User: What is the target, and where does the binder sit?

Advisor: It is a nucleotidyltransferase domain-containing protein from Bacteroidota. The site is mostly loops, mixing charged and hydrophobic side chains, beside a helix and a strand. All structures and outcomes here come from computation, not measurement.

User: The target sequence is: MFGLKDSDIEAMNHVLRAFPGIEEAVIFGSRAMGNYRRGSDVDIALFGEGVDVDTAQKVAWQLNEETLMPYRFDVLSYANISNPDLRDHIRRVGLTLYSTNPHRIAGEPVEEYLKSK

The starting nanobody, numbered sequentially along its chain, is: QVQLVESGGGLVQAGGSLRLSCAASGSISNIDSMGWYRQAPGKERELVAAIKRRGFTLYADSVKGRFTISRDNAKNTVYLQMNSLKPEDTAVYYCNFIEWDDSSGYRDYYDYWGKGTPVTVSS

Can a variant with binder Leu58 to Asp out-bind this first reference?

Advisor: No, a tie is predicted. Leu58 in CDR2 rests against target Leu68, which Asp only grazes. Binder Phe56 picks up contact with that leucine, perhaps compensating. The reference stays, as it does unless a variant beats it.

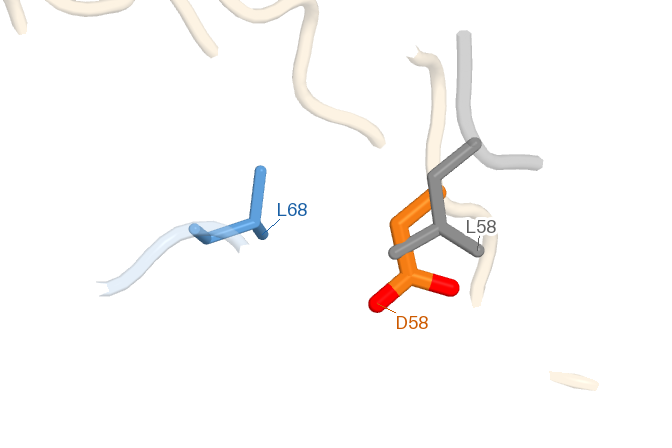
Leu58 to Asp is shown near target Leu68, with the old side chain gray, the new orange and the target blue. Here and below, any dashes link polar atoms that lie close in one sampled model; some don't hold up in repeat predictions, and the text doesn't count them.

User: Would Tyr106 to Phe make binding worse or better?

Advisor: Neither, in the predictions. This CDR3 ring still lies against target Arg37 but loses its hydrogen bond to it, so the hydroxyl seems dispensable.

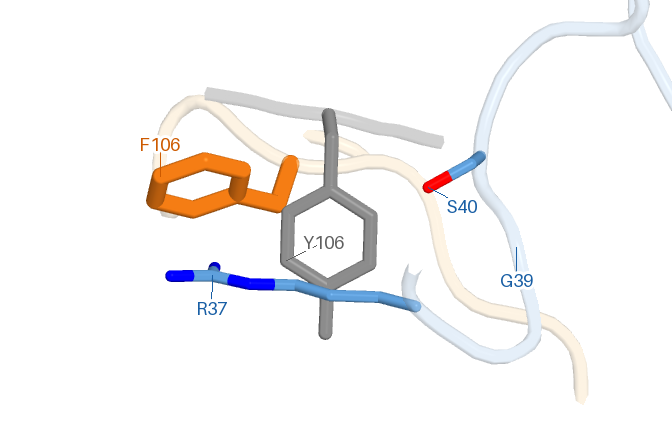
Tyr106 to Phe is shown with target Arg37, Gly39 and Ser40.

User: Does Arg53 to Asp improve or worsen binding?

Advisor: It worsens predicted binding. Arg53 in CDR2 forms a salt bridge with target Glu65, while Asp finds no lasting partner. An acid probably suits that negative neighbor poorly.

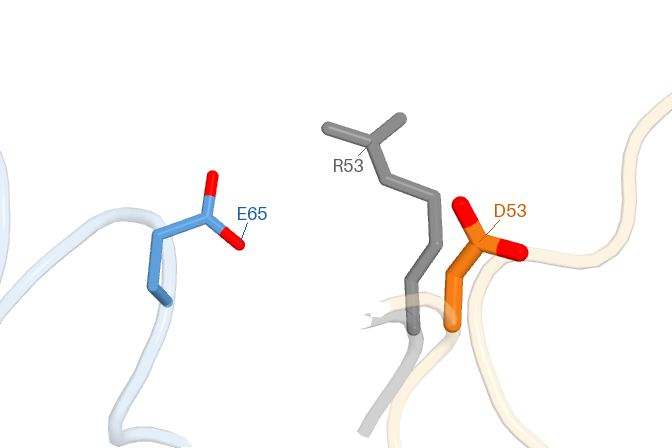
Arg53 to Asp is shown with target Glu65.

User: Can Phe56 to Ala with Leu58 to Ile beat the reference?

Advisor: No, it is predicted to fall short. Ile58 extends from target Leu68 to Glu66 and Thr67, but Ala56 gives up the ring's packing against Glu66. Binder Lys52 also loses its hydrogen bond to target Met69's backbone. Neither CDR2 edit can be blamed alone.

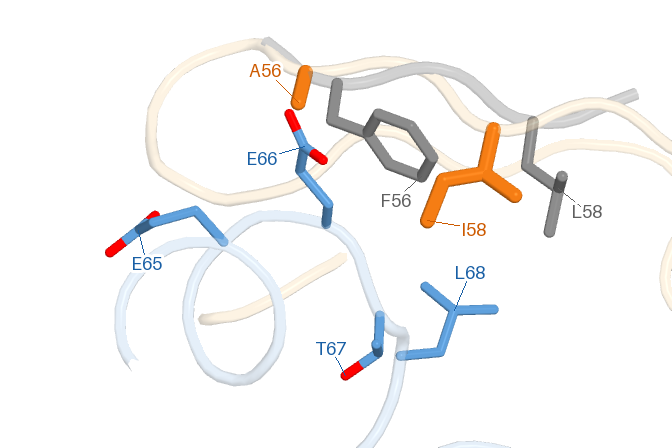
Phe56 to Ala and Leu58 to Ile are shown with target Glu65 through Leu68.

User: Would Phe56 to Leu with Leu58 to Ile be worse or better?

Advisor: Far worse, as modelled. The nanobody cannot be placed reliably, so no contacts explain it. Both pairings remove the ring at 56, but both also add Ile58, leaving the cause open.

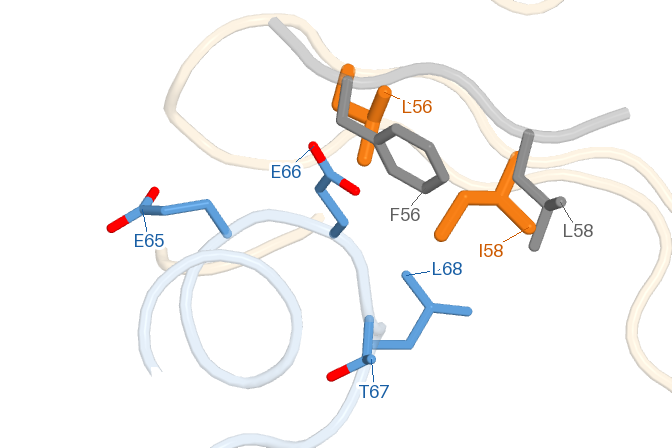
Phe56 to Leu and Leu58 to Ile are shown with target Glu65 through Leu68.

User: Do Asp32 to Tyr and Tyr109 to Phe together help or hurt?

Advisor: They hurt predicted binding. Tyr32 in CDR1 settles against target Leu68, Met69 and Pro70, which Asp only brushes. Phe109 in CDR3 keeps its packing but loses a backbone hydrogen bond to target Arg38, and binder Lys52 trades its bond to target Met69 for one to Glu65. These shifts may outweigh the added packing.

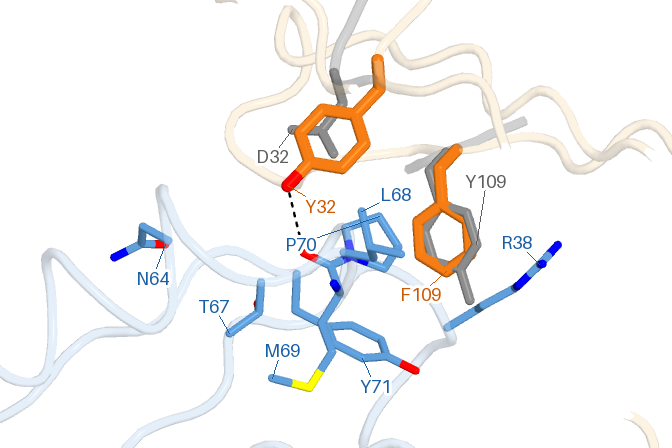
Asp32 to Tyr and Tyr109 to Phe are shown with target Arg38, Leu68, Met69 and Pro70.

User: Can the Trp100 to Ile variant out-bind the reference?

Advisor: Yes, it is predicted to. Trp100 in CDR3 has no consistent target contact, whereas Ile meets target Pro70. The smaller, branched side chain may fit the proline's nonpolar ring more easily. This variant becomes the reference.

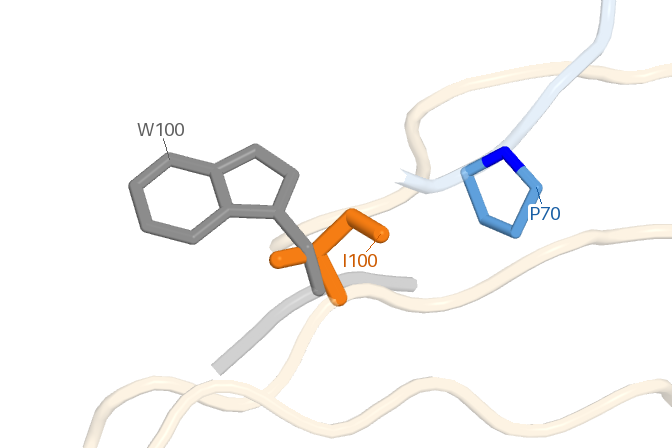
Trp100 to Ile is shown with target Pro70.

User: Would Tyr109 to Asn make binding worse or better?

Advisor: Worse, by prediction. Tyr109 lies against target Arg38, Pro70 and Tyr71. Asn adds a hydrogen bond to Arg38 but packs only against Pro70. Binder Ile100 also leaves that proline, and binder Asp108 loses its salt bridge to Arg38. A small amide seems a poor substitute for the broad ring.

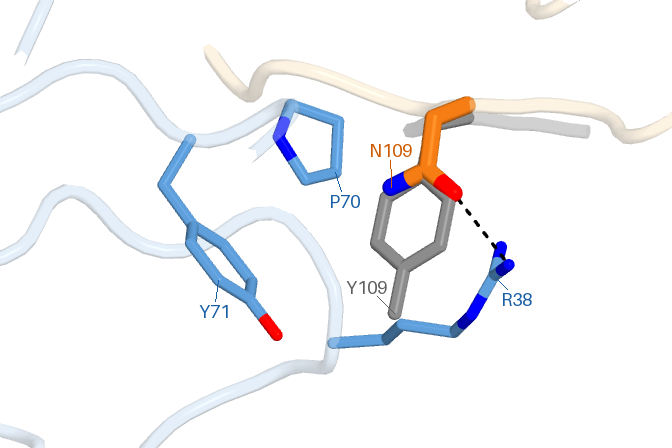
Tyr109 to Asn is shown with target Arg38, Pro70 and Tyr71.

User: Does Asp32 to Leu improve or worsen binding?

Advisor: It improves computed binding. Asp32 only skims target Met69, while Leu nestles against target Pro70 as binder Ile100 loses that contact. CDR3 also gains backbone hydrogen bonds to target Gly39 and Arg72. The nonpolar patch around the proline plausibly prefers leucine to a charge. Leu32 joins Ile100 in the reference.

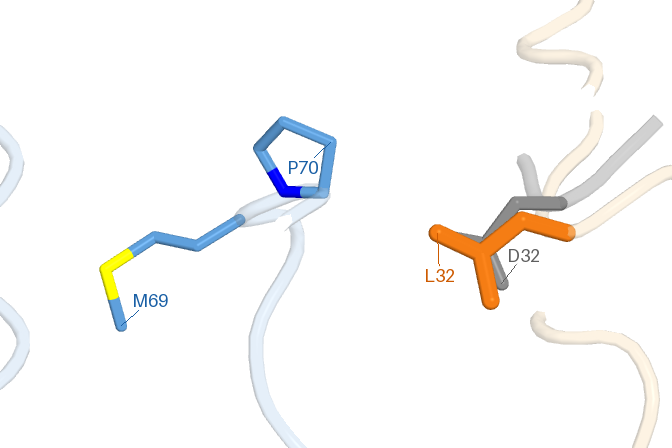
Asp32 to Leu is shown with target Met69 and Pro70.

User: Can Tyr106 to Glu beat that reference?

Advisor: No, it falls short in the predictions. Glu forms a salt bridge with target Arg37 but no longer covers Gly39 and Ser40, and CDR3's backbone bonds to target Gly39 and Arg72 disappear. Since Phe is tolerated here, a ring probably matters more than charge pairing.

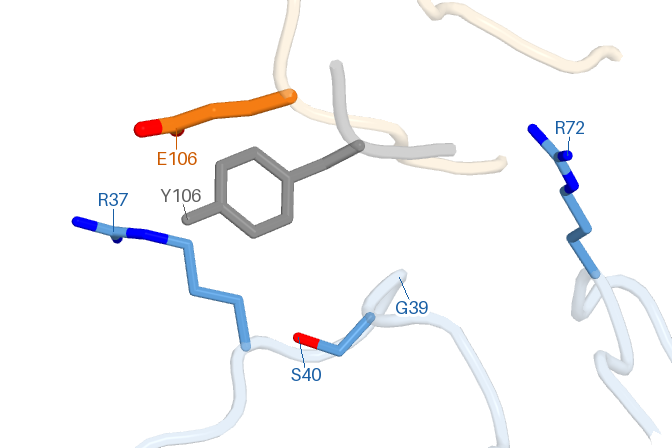
Tyr106 to Glu is shown with target Arg37, Gly39, Ser40 and Arg72.

User: Would Ser33 to Val with Arg107 to Tyr be worse or better?

Advisor: Worse, as modelled. In CDR1, Ser33 has no stable contact and Val hardly reaches target Leu68. In CDR3, Tyr107 removes a positive charge near target Arg72 and packs against it, but loses Arg107's backbone pairing with target Gly39. That loss may matter, though the edits' effects cannot be separated.

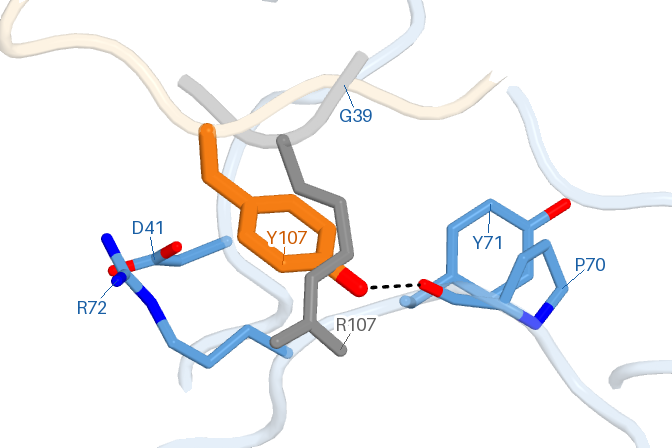
Arg107 to Tyr is shown with target Gly39, Pro70, Tyr71 and Arg72.

User: Do Arg54 to Tyr and Leu58 to Phe improve or worsen binding?

Advisor: They improve predicted binding. Tyr54 gives up Arg's salt bridge to target Glu65 but still lies against it and reaches Trp61 on the helix, while binder Arg53 takes up the bridge. Phe58 spreads beyond target Leu68 to Glu66 and Thr67. Broader aromatic packing is a likely reason, though neither edit earns the credit alone. Both enter the reference.

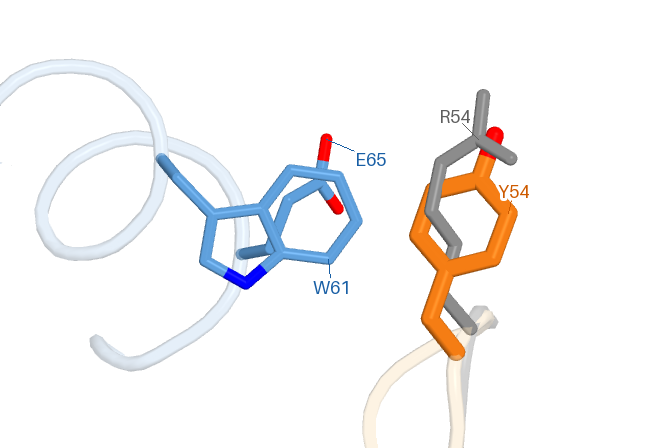
Arg54 to Tyr is shown with target Trp61 and Glu65.

User: Can Arg53 to Asn with Tyr54 to Arg out-bind it?

Advisor: No, weaker binding is expected. Arg54 bridges to target Glu65 again, but Asn53 scarcely reaches that acid, and the contact with target Trp61 is gone. The helix appears to favor a charge and a ring side by side.

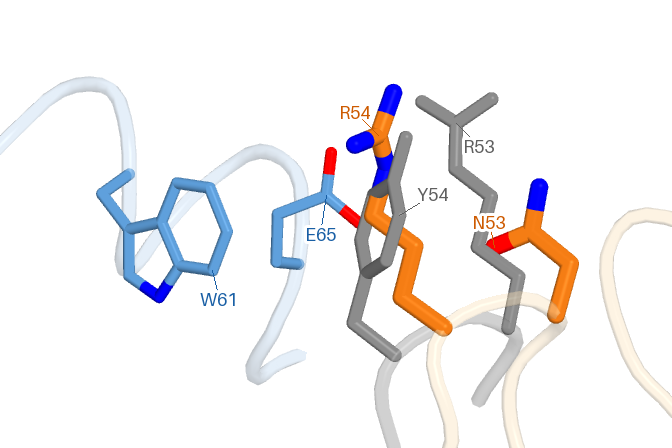
Arg53 to Asn and Tyr54 to Arg are shown with target Trp61 and Glu65.

User: Would Lys52 to Ile make binding worse or better?

Advisor: Far worse, by prediction, with no dependable placement of the binder. Lys52 in CDR2 lies along target Glu65 and hydrogen-bonds to the backbone of Asn64 and Thr67. Ile's side chain cannot donate such bonds, so the edit probably removes an anchor.

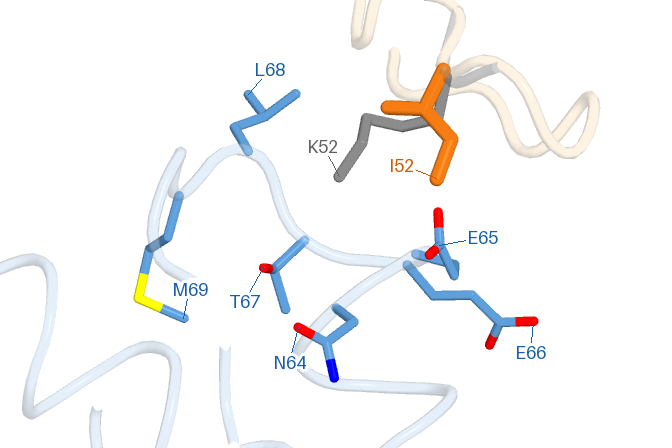
Lys52 to Ile is laid onto the reference's pose beside target Asn64 through Met69.

User: Does Asp111 to Glu improve or worsen binding?

Advisor: Neither; the prediction looks neutral. This CDR3 position keeps its charge, and neither acid stays in touch with the target.

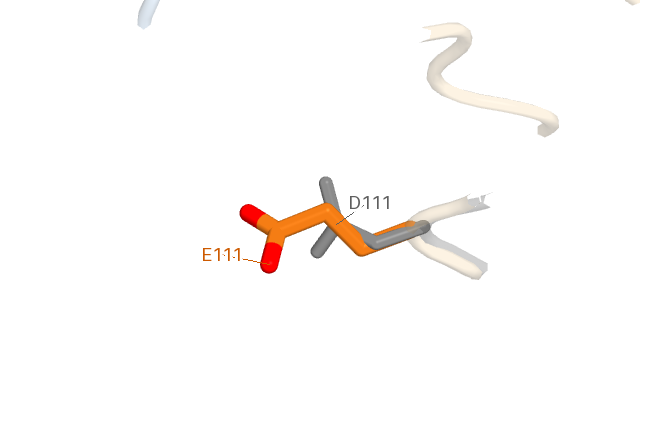
Asp111 to Glu is shown with no target residue close enough to draw.

User: Can the Ser104 to Thr variant out-bind the reference?

Advisor: No, the computed result is a tie. Neither side chain at this CDR3 position engages the target consistently, so the added methyl presumably has little to act on.

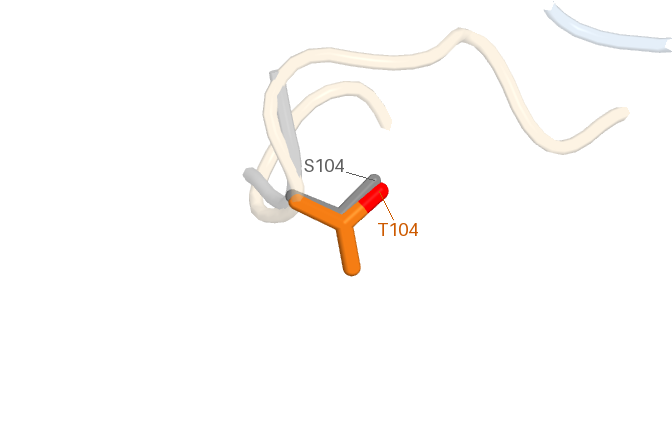
Ser104 to Thr is shown with no target residue nearby.

User: Would Leu32 to Gln with Tyr109 to Thr make binding worse or better?

Advisor: Far worse, as modelled. Gln32 merely brushes target Met69 and Pro70, losing leucine's snug fit against the proline. Thr109 only grazes Pro70 and loses both the packing and the backbone hydrogen bond with target Arg38. Binder Leu47 also parts from target Leu68. Weakening both contacts with the proline at once is a plausible cause, though each edit's share is unknown.

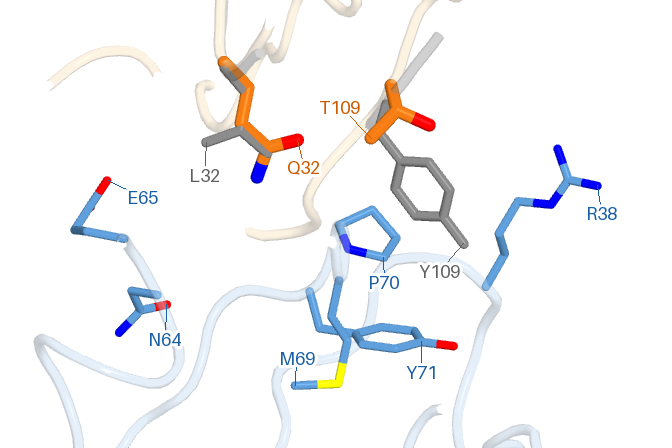
Leu32 to Gln and Tyr109 to Thr are shown with target Arg38, Met69, Pro70 and Tyr71.

User: Which design is best overall?

Advisor: The one carrying Asp32 to Leu, Arg54 to Tyr, Leu58 to Phe and Trp100 to Ile. It is predicted to bind far better than the start, with a confidently modelled interface.

Its sequence is: QVQLVESGGGLVQAGGSLRLSCAASGSISNILSMGWYRQAPGKERELVAAIKRYGFTFYADSVKGRFTISRDNAKNTVYLQMNSLKPEDTAVYYCNFIEIDDSSGYRDYYDYWGKGTPVTVSS

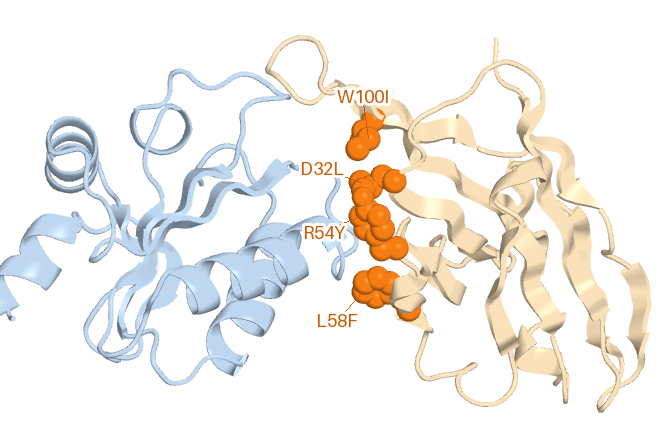
The whole complex is shown with the target pale blue, the binder pale orange and the changed side chains as orange spheres.

User: What does this target want from a binder?

Advisor: In CDR2, the predictions favor Lys52 bonding to the target's backbone and Arg53 pairing with target Glu65. Around them they favor rings: Tyr54 against target Trp61, and Phe56 and Phe58 along target Glu66 to Leu68, with framework Leu47 also meeting that leucine.

Near target Pro70 they favor medium-sized hydrophobic side chains, binder Leu32 and Ile100, although Ile100 ends without a steady contact. In CDR3, they favor a ring at 106 against target Arg37, Tyr109 across target Arg38 and Pro70, and Arg107 linking both target loops.

They argue against acids at binder positions 53 and 106, Ile at 52, and small polar side chains at 109. A new salt bridge or hydrogen bond does not appear to repay lost aromatic packing here.